Reading an antibody interface on a Methanosarcina cell surface protein

The target is a cell surface protein from the archaeon Methanosarcina, possibly just one domain of it. The binder is an antibody Fv made of a heavy (VH) and a light (VL) variable domain.

Target: MGSSVQQSTAPASVDKVSTTAVKNGIATAYWLELQAYPSTNTRALWLNVDNDWRYLSKPSSNIETSVQNAFANPDVFQVKVWYSGQKIVGLVVMTK

Starting design: VH: DVQLQESGPSLVKPSQTLSLTCSVTGDSITDEIWSWIRKFPGNRLEYMGYVFEEGGAKYNPSLKSRISITRDTSKNQYYLDLNSVTTEDTATYYCANFGADYWGQGTLVTVSA VL: DIVLTQSPATLSVTPGNSVSLSCRASQSVQKFVHWYQQKSHESPRLLIKAGNKLDSGIPSRFSGSGSGTDFTLSINSVETEDFGMYFCQQNFQMLWTFGGGTKLEIK

Co-folded model of the target and the binder:
């Protein structure tokens, strides 16, 4: 992960250039939490992108199903992920 | 670049709570996952857990009832609380990012009467 | 938990010679193993990620290989600054676990 560029902005309206840059890549593996362990933790979907796990908290049912289907049909589908650091900020299931 | 610095007491008595702070500079903690790792005497490393949002943390099952990892985005800090410590919790404590790509300098905490 | 077993526990080597360090996982971790170096009084430093990808700034005399359960860190022509502890870590199952380490020391 690259460091933020030097930016000086107000607290609540800080210039977003100082935050971790958004990157993208194709997911090579997933880890979907169906039952959190320990049981009180927030459930997440993890996708391995650029040799690191990126997460999406509380994934919707359609996201879960679409990702599982893509990985079940890897010759046809791929999962493209946009992320900032470890956090998924966008994803698309698409044909190759 | 991102820098991590641990702070807190170097000596804690058994049955007390060990409380440590990690100060992060060079980036905002908001969009990343931050972790605590400890190294015992004898060079054994243990990944203790991580925090990724307010109220959102995951813990090593061996520590689940004793550990709390929290963050304060306004201070750009995250914290470790380990309850009911024993001498077996004597270790060097490191803050690190989720994947352990980069680490703080470490702080030795001794649990002793 | 996935247990990582590193061998040997200690490896004595004369500078200039080459060595290989082993990390064996109790179940498959695919290629998701990282290797760290820790010298005395320093924090661990990442050397290799995803089994074989050399981290930025790490000398090319370091290399990694393996997948599944068996992984190797190789150091070609050991230099005096290479002595210290070496740890493997699995990055496959979410709460990561570490191997017990191999101490590389001067013969």
């Amino acid at each position: 992960m690259g460091s933020s560029v030097q930016q000086s902005t107000a607290p609540a309206s800080v210039d977003k250039v100082s935050t971790t840059a958004v990157k993208n890549g194709i997911a090579t593996a997933y880890w979907l939490e169906l039952q959190a362990y320990p049981s009180t933790n927030t459930r997440a979907l993890w996708l391995n992108v650029d040799n690191d796990w990126r997460y999406l908290s509380k994934p919707s049912s359609n996201i879960e199903t679409s990702v599982q289907n893509a990985f079940a049909n890897p010759d046809v589908f791929q999962v493209k992920v946009w992320y900032s650091g470890q956090k998924i900020v966008g994803l698309v299931v698409m044909t190759k | 670049d991102v820098q991590l610095q641990e702070s807190g007491p170097s000596l804690v008595k058994p049955s007390q709570t060990l409380s440590l702070t990690c100060s992060v500079t060079g980036d905002s903690i908001t969009d990343e996952i931050w972790s605590w790792i400890r190294k015992f005497p004898g060079n054994r490393l243990e990944y203790m857990g991580y925090v990724f949002e307010e109220g959102g943390a995951k813990y090593n099952p061996s520590l689940k009832s004793r550990i709390s990892i929290t963050r304060d985005t306004s201070k750009n800090q995250y914290y470790l609380d380990l309850n009911s410590v024993t001498t077996e919790d004597t270790a060097t404590y490191y803050c690190a990012n989720f994947g352990a790509d980069y680490w703080g300098q470490g702080t030795l905490v001794t649990v002793s009467a | 938990d996935i247990v990582l077993t590193q061998s040997p526990a200690t490896l004595s080597v004369t500078p200039g010679n080459s060595v290989s360090l082993s990390c064996r996982a109790s179940q498959s971790v695919q290629k998701f193993v990282h290797w760290y170096q820790q010298k005395s009084h320093e924090s661990p430093r990442l050397l290799i990620k995803a089994g074989n990808k050399l981290d930025s700034g790490i000398p090319s005399r370091f290399s990694g290989s393996g997948s599944g359960t068996d992984f190797t860190l190789s150091i070609n022509s050991v230099e005096t600054e290479d002595f210290g502890m070496y740890f493997c870590q699995q990055n496959f199952q979410m709460l990561w676990t570490f191997g017990g380490g191999t101490k590389l020391e001067i013969k």

The site is built largely from strands, which present the aromatic Trp31, Trp46, Trp53 and Tyr55 and the charged Glu33, Asp52 and Lys87. Adjoining loops contribute Thr42, Arg43, Lys58 and Gln86. Numbering runs sequentially along each chain, not by an antibody scheme. All structures are computed, and every verdict rests on a predicted score for the interface, not a measured affinity.

Each mutant is built on and compared with the baseline, the best design so far. Its mutations carry forward only if it becomes the new baseline.

What happens with VH Gly55Arg + VL Ala50Ser + VL Asn91Lys?

Prediction: affinity is about unchanged. VH Arg55 makes a backbone-to-backbone hydrogen bond with target Thr42. VL Lys91 keeps the backbone hydrogen bond to target Trp53 and adds a salt bridge to target Asp52, while VL Ser50 loosens the packing on target Asn51. Exposed polar contacts compete with water, which may be why they bring no net gain.

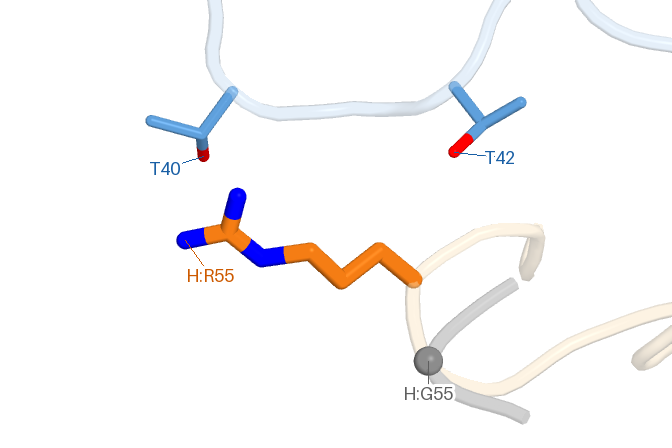
VH Gly55Arg beside target Thr40 and Thr42, with the old side chain gray, the new one orange and target residues blue. Throughout, dashed lines are the polar contacts of just the one model drawn; the description keeps to bonds found in a majority of the models.

How does VH Asp31Arg, a charge reversal in CDR-H1, compare?

Prediction: it scores level with the baseline. The aspartate has no steady contact, and the arginine only grazes target Ser18, Thr20 and Ser84, none of them acidic. Elsewhere VH Glu53 gains a salt bridge to target Lys87 and VH Glu54 a hydrogen bond to target Ser57, without evident benefit.

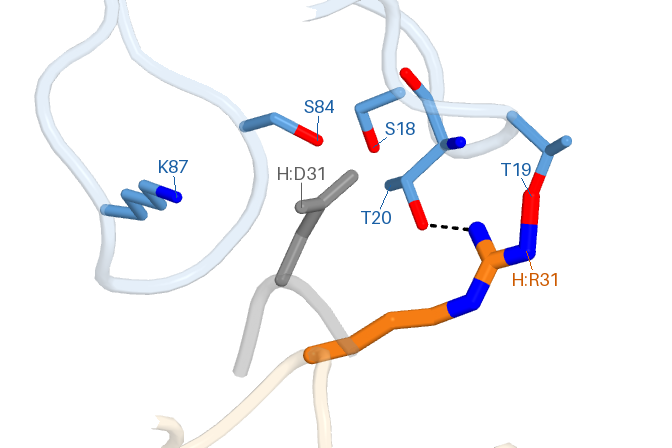
VH Asp31Arg with target Ser18, Thr19, Thr20, Ser84 and Lys87.

What about VH Glu53Ser + VL Gln93Phe + VL Met94Leu?

Prediction: the effect is neutral. The pose shifts, VH Ser53 hydrogen-bonds to target Tyr55, and VL Phe92 settles against target Trp53. VL Phe93 has less hold on target Trp31 than the glutamine does. VL Leu94, a hydrophobe of about methionine's size, preserves the packing on target Trp31 and Trp46.

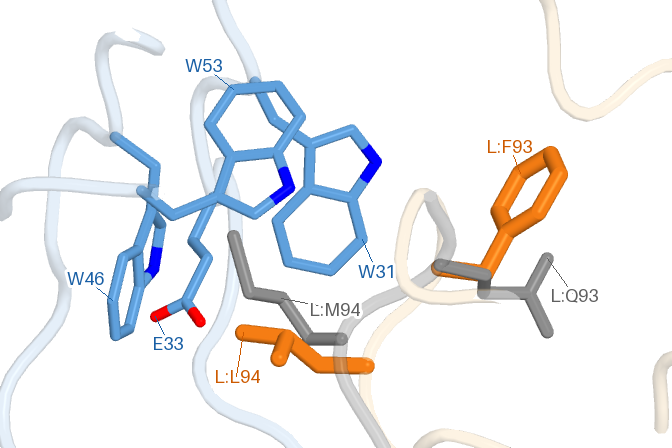
VL Met94Leu and VL Gln93Phe with target Trp31, Glu33, Trp46 and Trp53.

Where does VH Glu32Asn + VL Met94Gly leave us?

Prediction: affinity falls, and the complex cannot be modelled reliably. In the baseline VH Glu32 has no steady contact, whereas VL Met94 lies against target Trp31 and Trp46. The methionine is the likelier loss, but this pair cannot settle that.

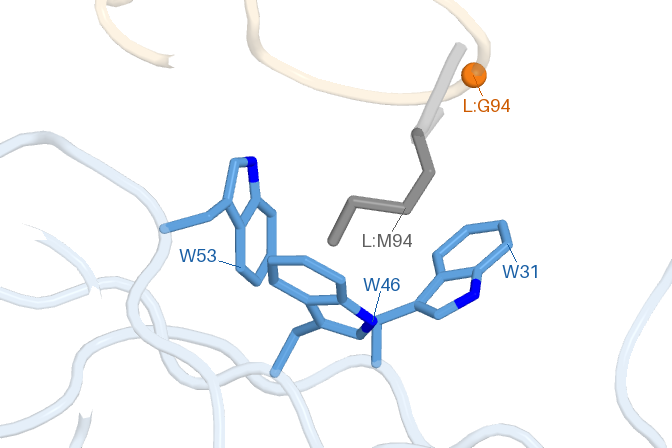
VL Met94Gly with target Trp31, Trp46 and Trp53.

How does VH Lys58Gly + VL Gln93Lys + VL Met94Gly fare?

Prediction: it scores below the baseline, again without a trustworthy pose. VH Lys58 normally forms a salt bridge with target Glu33 and a hydrogen bond to the target Thr42 backbone, and VL Gln93 rests on target Trp31. Since VL Met94 goes too, we cannot separate the costs.

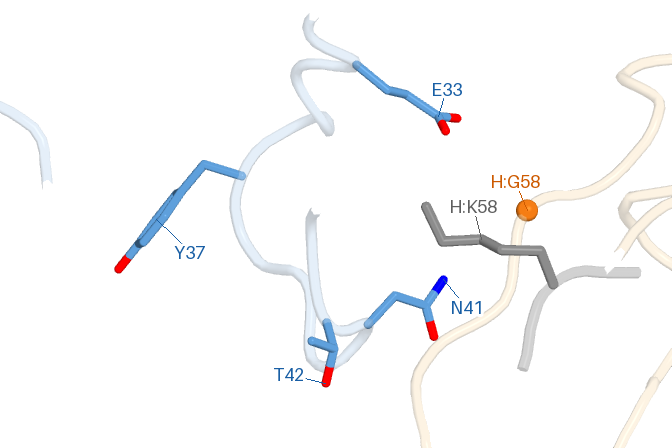
VH Lys58Gly with target Glu33, Tyr37, Asn41 and Thr42.

And VL Met94Gly alone?

Prediction: the effect is negative, and the pose is uncertain. This mutation is enough to lower the score, so it could account for the previous two results. Methionine's flexible, nonpolar side chain suits the rings of target Trp31 and Trp46, and glycine presumably leaves them uncovered while loosening CDR-L3.

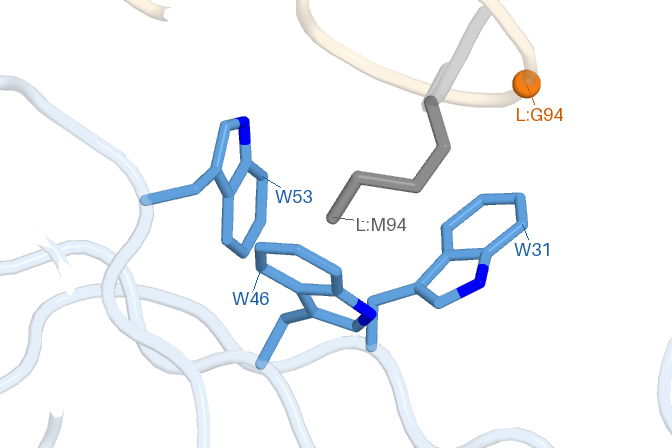
VL Met94Gly laid onto the baseline pose, with target Trp31, Trp46 and Trp53.

What does VH Phe98Leu do in CDR-H3?

Prediction: affinity holds steady. Leucine takes over the phenylalanine's packing on target Trp46, suggesting that this contact needs no ring. VH Phe52 also reaches that tryptophan, and VH Glu53 gains packing on target Tyr55 and a salt bridge to target Lys87.

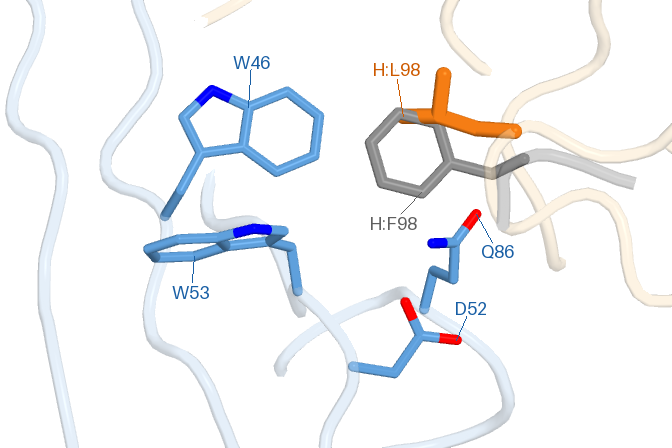
VH Phe98Leu with target Trp46, Asp52, Trp53 and Gln86.

What about the same exchange in CDR-H2, VH Phe52Leu?

Prediction: it scores about the same, though with a doubtful pose. The phenylalanine sits against target Thr42 and Tyr55, and we cannot tell whether leucine does likewise. This is weak evidence that the ring is dispensable.

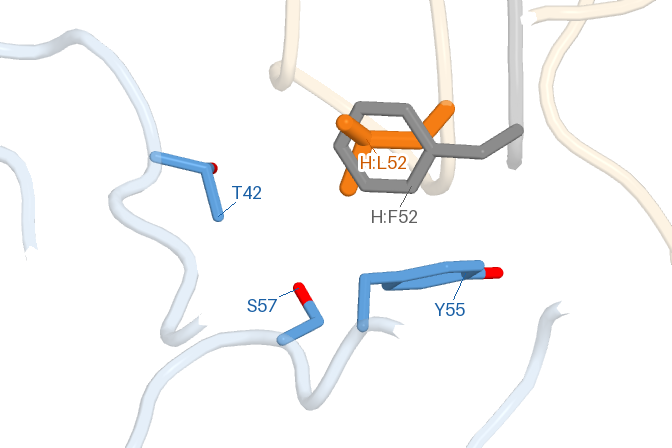
VH Phe52Leu with target Thr42, Tyr55 and Ser57.

What comes of VH Glu32Asn + VH Phe98Tyr + VL Gln93Asn?

Prediction: affinity rises, and this mutant becomes the baseline. VH Tyr98 packs on target Trp53 where the phenylalanine meets target Trp46. VH Asn32 brushes target Gln86, and VL Asn93 stays on target Trp31. VL Phe32 replaces VL Trp96 against target Trp53. The regrouped aromatic packing may help, but no single mutation can be credited here.

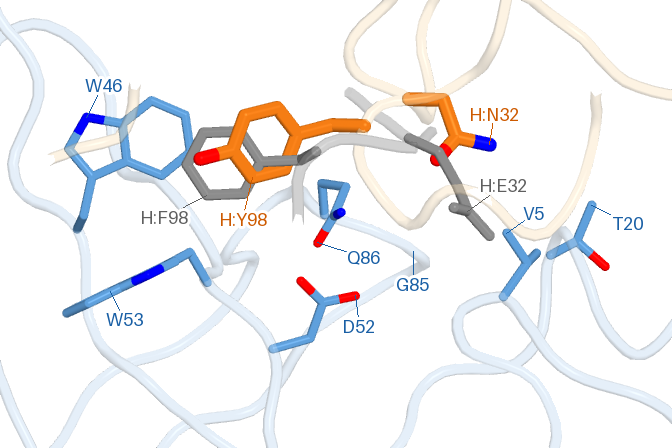
VH Phe98Tyr and VH Glu32Asn with target Val5, Thr20, Trp46, Asp52, Trp53, Gly85 and Gln86.

What is the effect of VH Gly55Asn?

Prediction: the effect is positive, so Asn55 joins the baseline. The glycine has no steady contact, while the asparagine's backbone hydrogen-bonds to that of target Thr42, and VH Glu53 gains a salt bridge to target Lys58. Arginine makes the same backbone bond in the neutral first mutant, so that bond may not be the whole explanation. Asparagine, which is common in turns, perhaps also shapes CDR-H2 favorably.

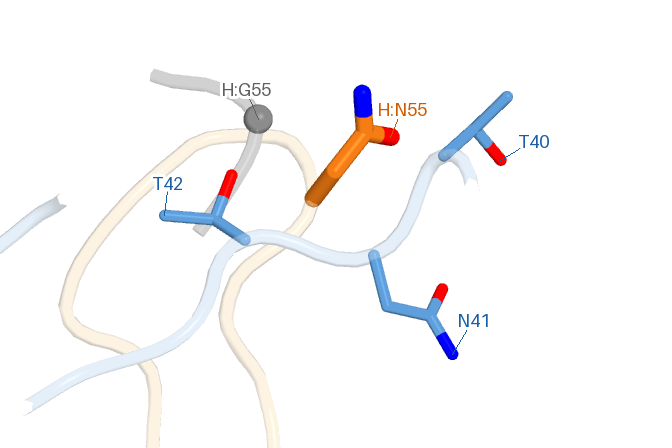
VH Gly55Asn with target Thr40, Asn41 and Thr42.

How does VH Phe52Tyr + VH Tyr98Phe + VL Val29Ile score?

Prediction: affinity is far lower. The pose shifts, and VH Tyr52 gives up packing on target Tyr55 and Ser57 for target Trp46 and a hydrogen bond to the target Thr42 backbone. VH Phe98 trades target Gln86 for Trp53, and VL position 29 remains out of steady contact. The VH Glu53 salt bridge to target Lys58 disappears, as does VL Phe32's packing on target Trp53. The cost may lie in this wider rearrangement.

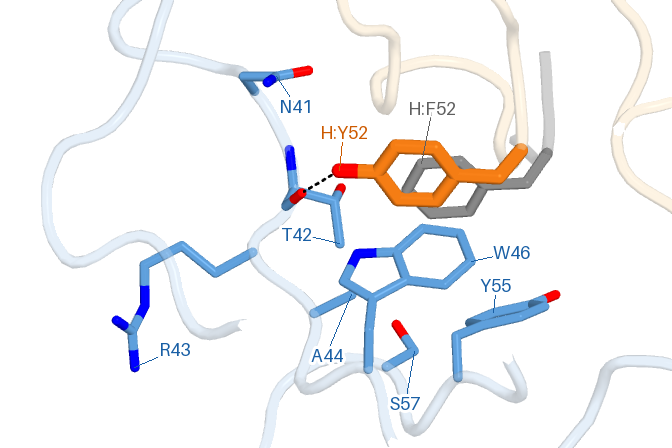
VH Phe52Tyr with target Asn41, Thr42, Arg43, Ala44, Trp46, Tyr55 and Ser57.

What about VH Ile33Ala + VH Phe52Tyr + VH Gly56Arg?

Prediction: it scores above the baseline and replaces it. Where glycine scarcely reaches target Thr42, VH Arg56 hydrogen-bonds to the backbones of target Thr42 and Arg43 and lies along Ser57. Arginine's long side chain, rich in hydrogen-bond donors, suits exposed carbonyls. VH Tyr52 packs on target Trp46 and Tyr55, while VH Ala33 largely gives up the isoleucine's packing on those residues and Gln86.

The pose shifts, and VH Asp31 gains hydrogen bonds to target Ser84 and, backbone to backbone, Gln86. The smaller alanine may let CDR-H1 approach more closely, though no mutant isolates it. The predicted gain comes despite losing the VH Asn55 backbone bond, the VH Glu53 bridge to target Lys58 and VH Tyr98's packing on target Trp46.

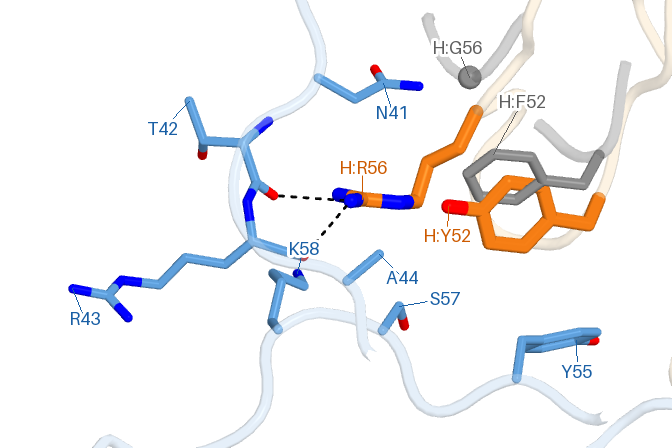
VH Phe52Tyr and VH Gly56Arg with target Asn41, Thr42, Arg43, Ala44, Tyr55, Ser57 and Lys58.

What follows from VH Gly26Leu + VH Asn32Ser + VL Met94Trp?

Prediction: affinity falls sharply, and no dependable pose emerges. In the baseline VH Gly26 just skims target Thr19, VH Asn32 hydrogen-bonds to the target Gln86 backbone, and VL Met94 nestles among target Trp31, Trp46 and Trp53. A rigid tryptophan may be too bulky there, but the VH mutations could contribute as well.

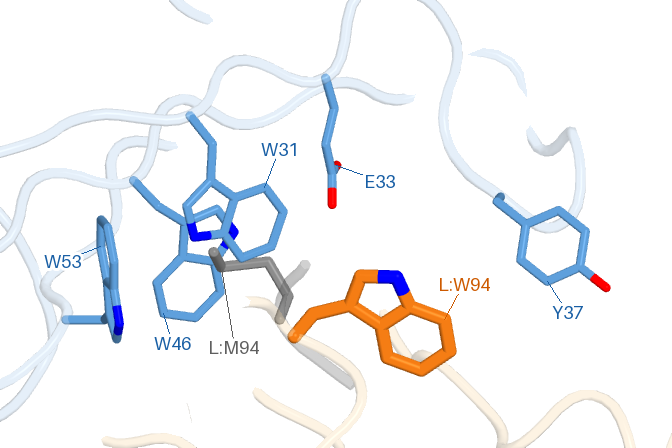
VL Met94Trp with target Trp31, Glu33, Tyr37, Trp46 and Trp53.

What does VH Tyr59Val + VH Gly99Ser do?

Prediction: affinity is higher, and both mutations carry forward. VH position 59 has no steady contact before or after, and VH Ser99, like the glycine, only grazes target Asp52 and Gln86. The contacts do not explain this result.

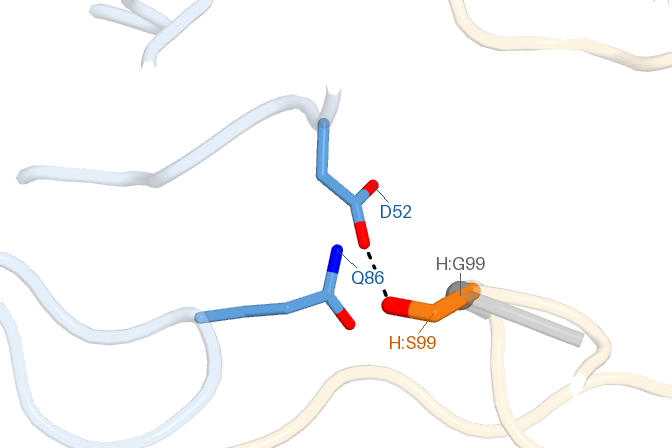
VH Gly99Ser with target Asp52 and Gln86.

How does VH Tyr50Arg + VH Arg56Gln + VL Phe32Tyr compare?

Prediction: the effect is strongly negative. VH Arg50 still packs on target Trp46 and adds a salt bridge to target Glu33. VH Gln56 hydrogen-bonds to target Thr42 but lacks the arginine's backbone bonds and its packing on target Ser57. VL Tyr32 keeps target Ala29 and Asn48 and gains a hydrogen bond to Thr28, but leaves Trp53. The new polar contacts apparently cannot repay these losses, and a charge beside target Trp46 may be costly in itself.

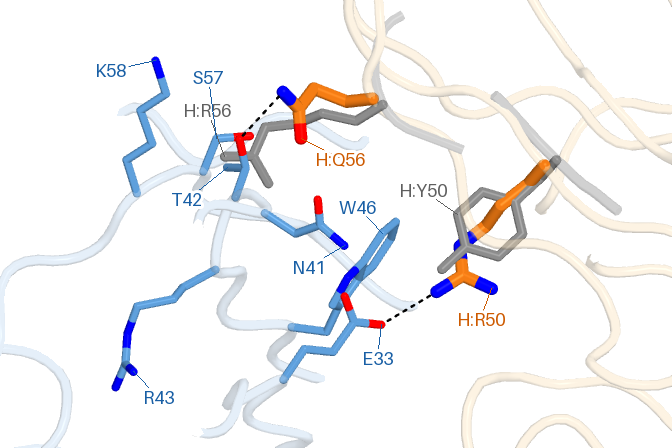
VH Arg56Gln and VH Tyr50Arg with target Glu33, Asn41, Thr42, Arg43, Trp46, Ser57 and Lys58.

What happens with VH Tyr98Phe on its own?

Prediction: it scores below the baseline. Phenylalanine keeps the packing on target Trp53 and Gln86 and even adds Trp46, but VH Ala33 loses its backbone hydrogen bond to target Gln86. Only a hydroxyl is removed, so that group seems to help position the neighboring loops. With leucine and phenylalanine level earlier, hydrophobic packing alone is probably not what sets tyrosine apart.

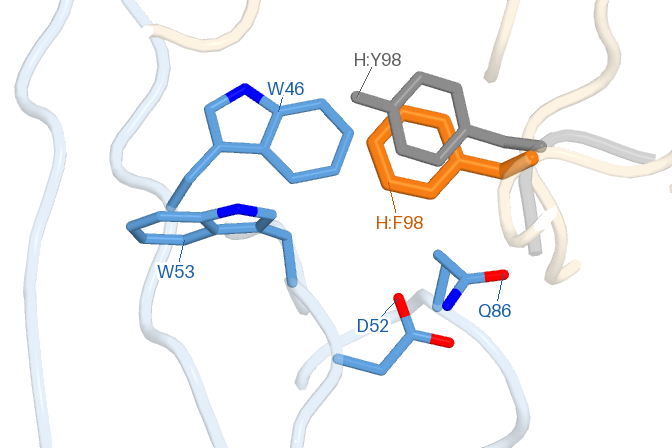
VH Tyr98Phe with target Trp46, Asp52, Trp53 and Gln86.

And VH Thr30Ser + VH Tyr50Ser + VL Asn93Thr?

Prediction: affinity is much lower. VH Ser30 loses the threonine's backbone hydrogen bond to target Tyr55, and VH Ser50 no longer reaches target Trp46, which VH Lys58 now leans on. VL Thr93 stays on target Trp31, but VL Phe32 leaves target Trp53. Both mutants that replace VH Tyr50 score far below the baseline, hinting that its ring matters, though neither isolates it.

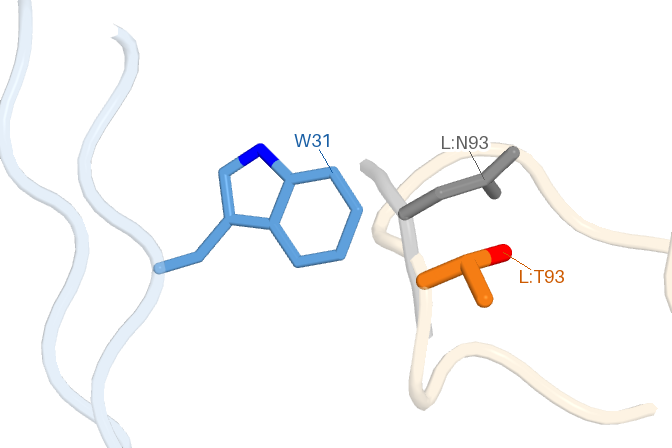
VL Asn93Thr with target Trp31.

What about VH Gly26Met + VH Glu54Ile + VH Arg56His?

Prediction: affinity falls. VH Met26, like the glycine, hardly meets target Lys16. VH Ile54 forfeits the salt bridge to target Lys58, and the shorter VH His56 packs on target Thr42 and Ser57 without the arginine's backbone bonds. VH Glu53 also loses its hold on target Ser57 and Lys87. The stripped polar network of CDR-H2 is a plausible cause.

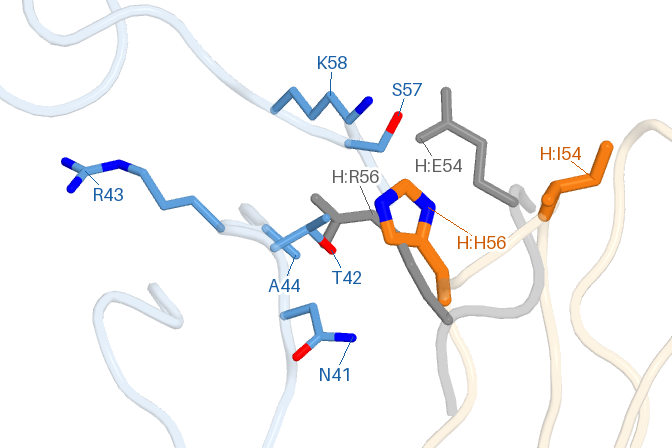
VH Arg56His and VH Glu54Ile with target Asn41, Thr42, Arg43, Ala44, Ser57 and Lys58.

The best design overall is therefore the baseline completed by VH Tyr59Val + VH Gly99Ser. It also carries VH Glu32Asn, Ile33Ala, Phe52Tyr, Gly55Asn, Gly56Arg and Phe98Tyr, together with VL Gln93Asn. Its predicted affinity is far higher than the starting design's, and its interface is modelled with confidence.

Final design: VH: DVQLQESGPSLVKPSQTLSLTCSVTGDSITDNAWSWIRKFPGNRLEYMGYVYEENRAKVNPSLKSRISITRDTSKNQYYLDLNSVTTEDTATYYCANYSADYWGQGTLVTVSA VL: DIVLTQSPATLSVTPGNSVSLSCRASQSVQKFVHWYQQKSHESPRLLIKAGNKLDSGIPSRFSGSGSGTDFTLSINSVETEDFGMYFCQQNFNMLWTFGGGTKLEIK

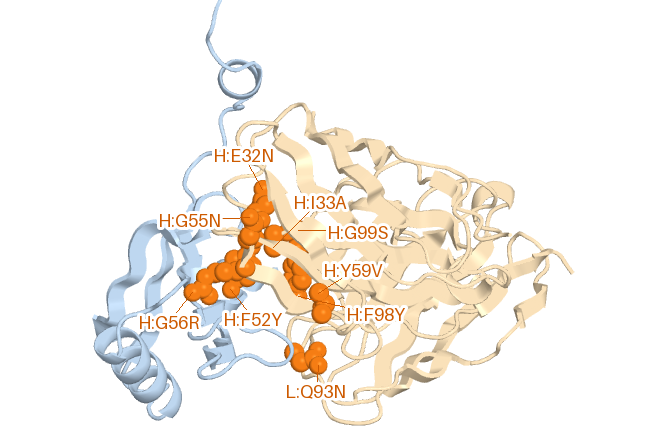
The final complex, with the target pale blue, the binder pale orange and side chains that differ from the start as orange spheres.

So what does this target want? The predictions favor nonpolar cover for its aromatic residues. VL position 94 needs a medium-sized hydrophobe against target Trp31, Trp46 and Trp53: methionine, or possibly leucine. VH position 98 prefers tyrosine to phenylalanine beside target Trp53 and Gln86. These two positions have the clearest support from single mutations. The rings of VH Tyr50, VH Tyr52 and VL Phe32 complete the cover.

Around that core, on evidence mostly from combined mutations, the predictions favor polar contacts with the target's backbone. VH Arg56 reaches target Thr42 and Arg43, while VH Asp31, Asn32 and a small Ala33 engage target Gln86. Opposite charges line the rim, pairing VH Glu53 with target Lys87, VH Glu54 with target Lys58, and VH Lys58 with target Glu33. VH Asn55 helps when introduced, although its backbone bond does not persist.

The predictions argue against glycine at VL 94 and against removing the hydroxyl at VH 98. More tentatively, they disfavor tryptophan at VL 94, a small or charged residue at VH 50, and a shorter side chain at VH 56. An added salt bridge or hydrogen bond does not by itself promise higher predicted affinity, especially when existing packing is lost along the way.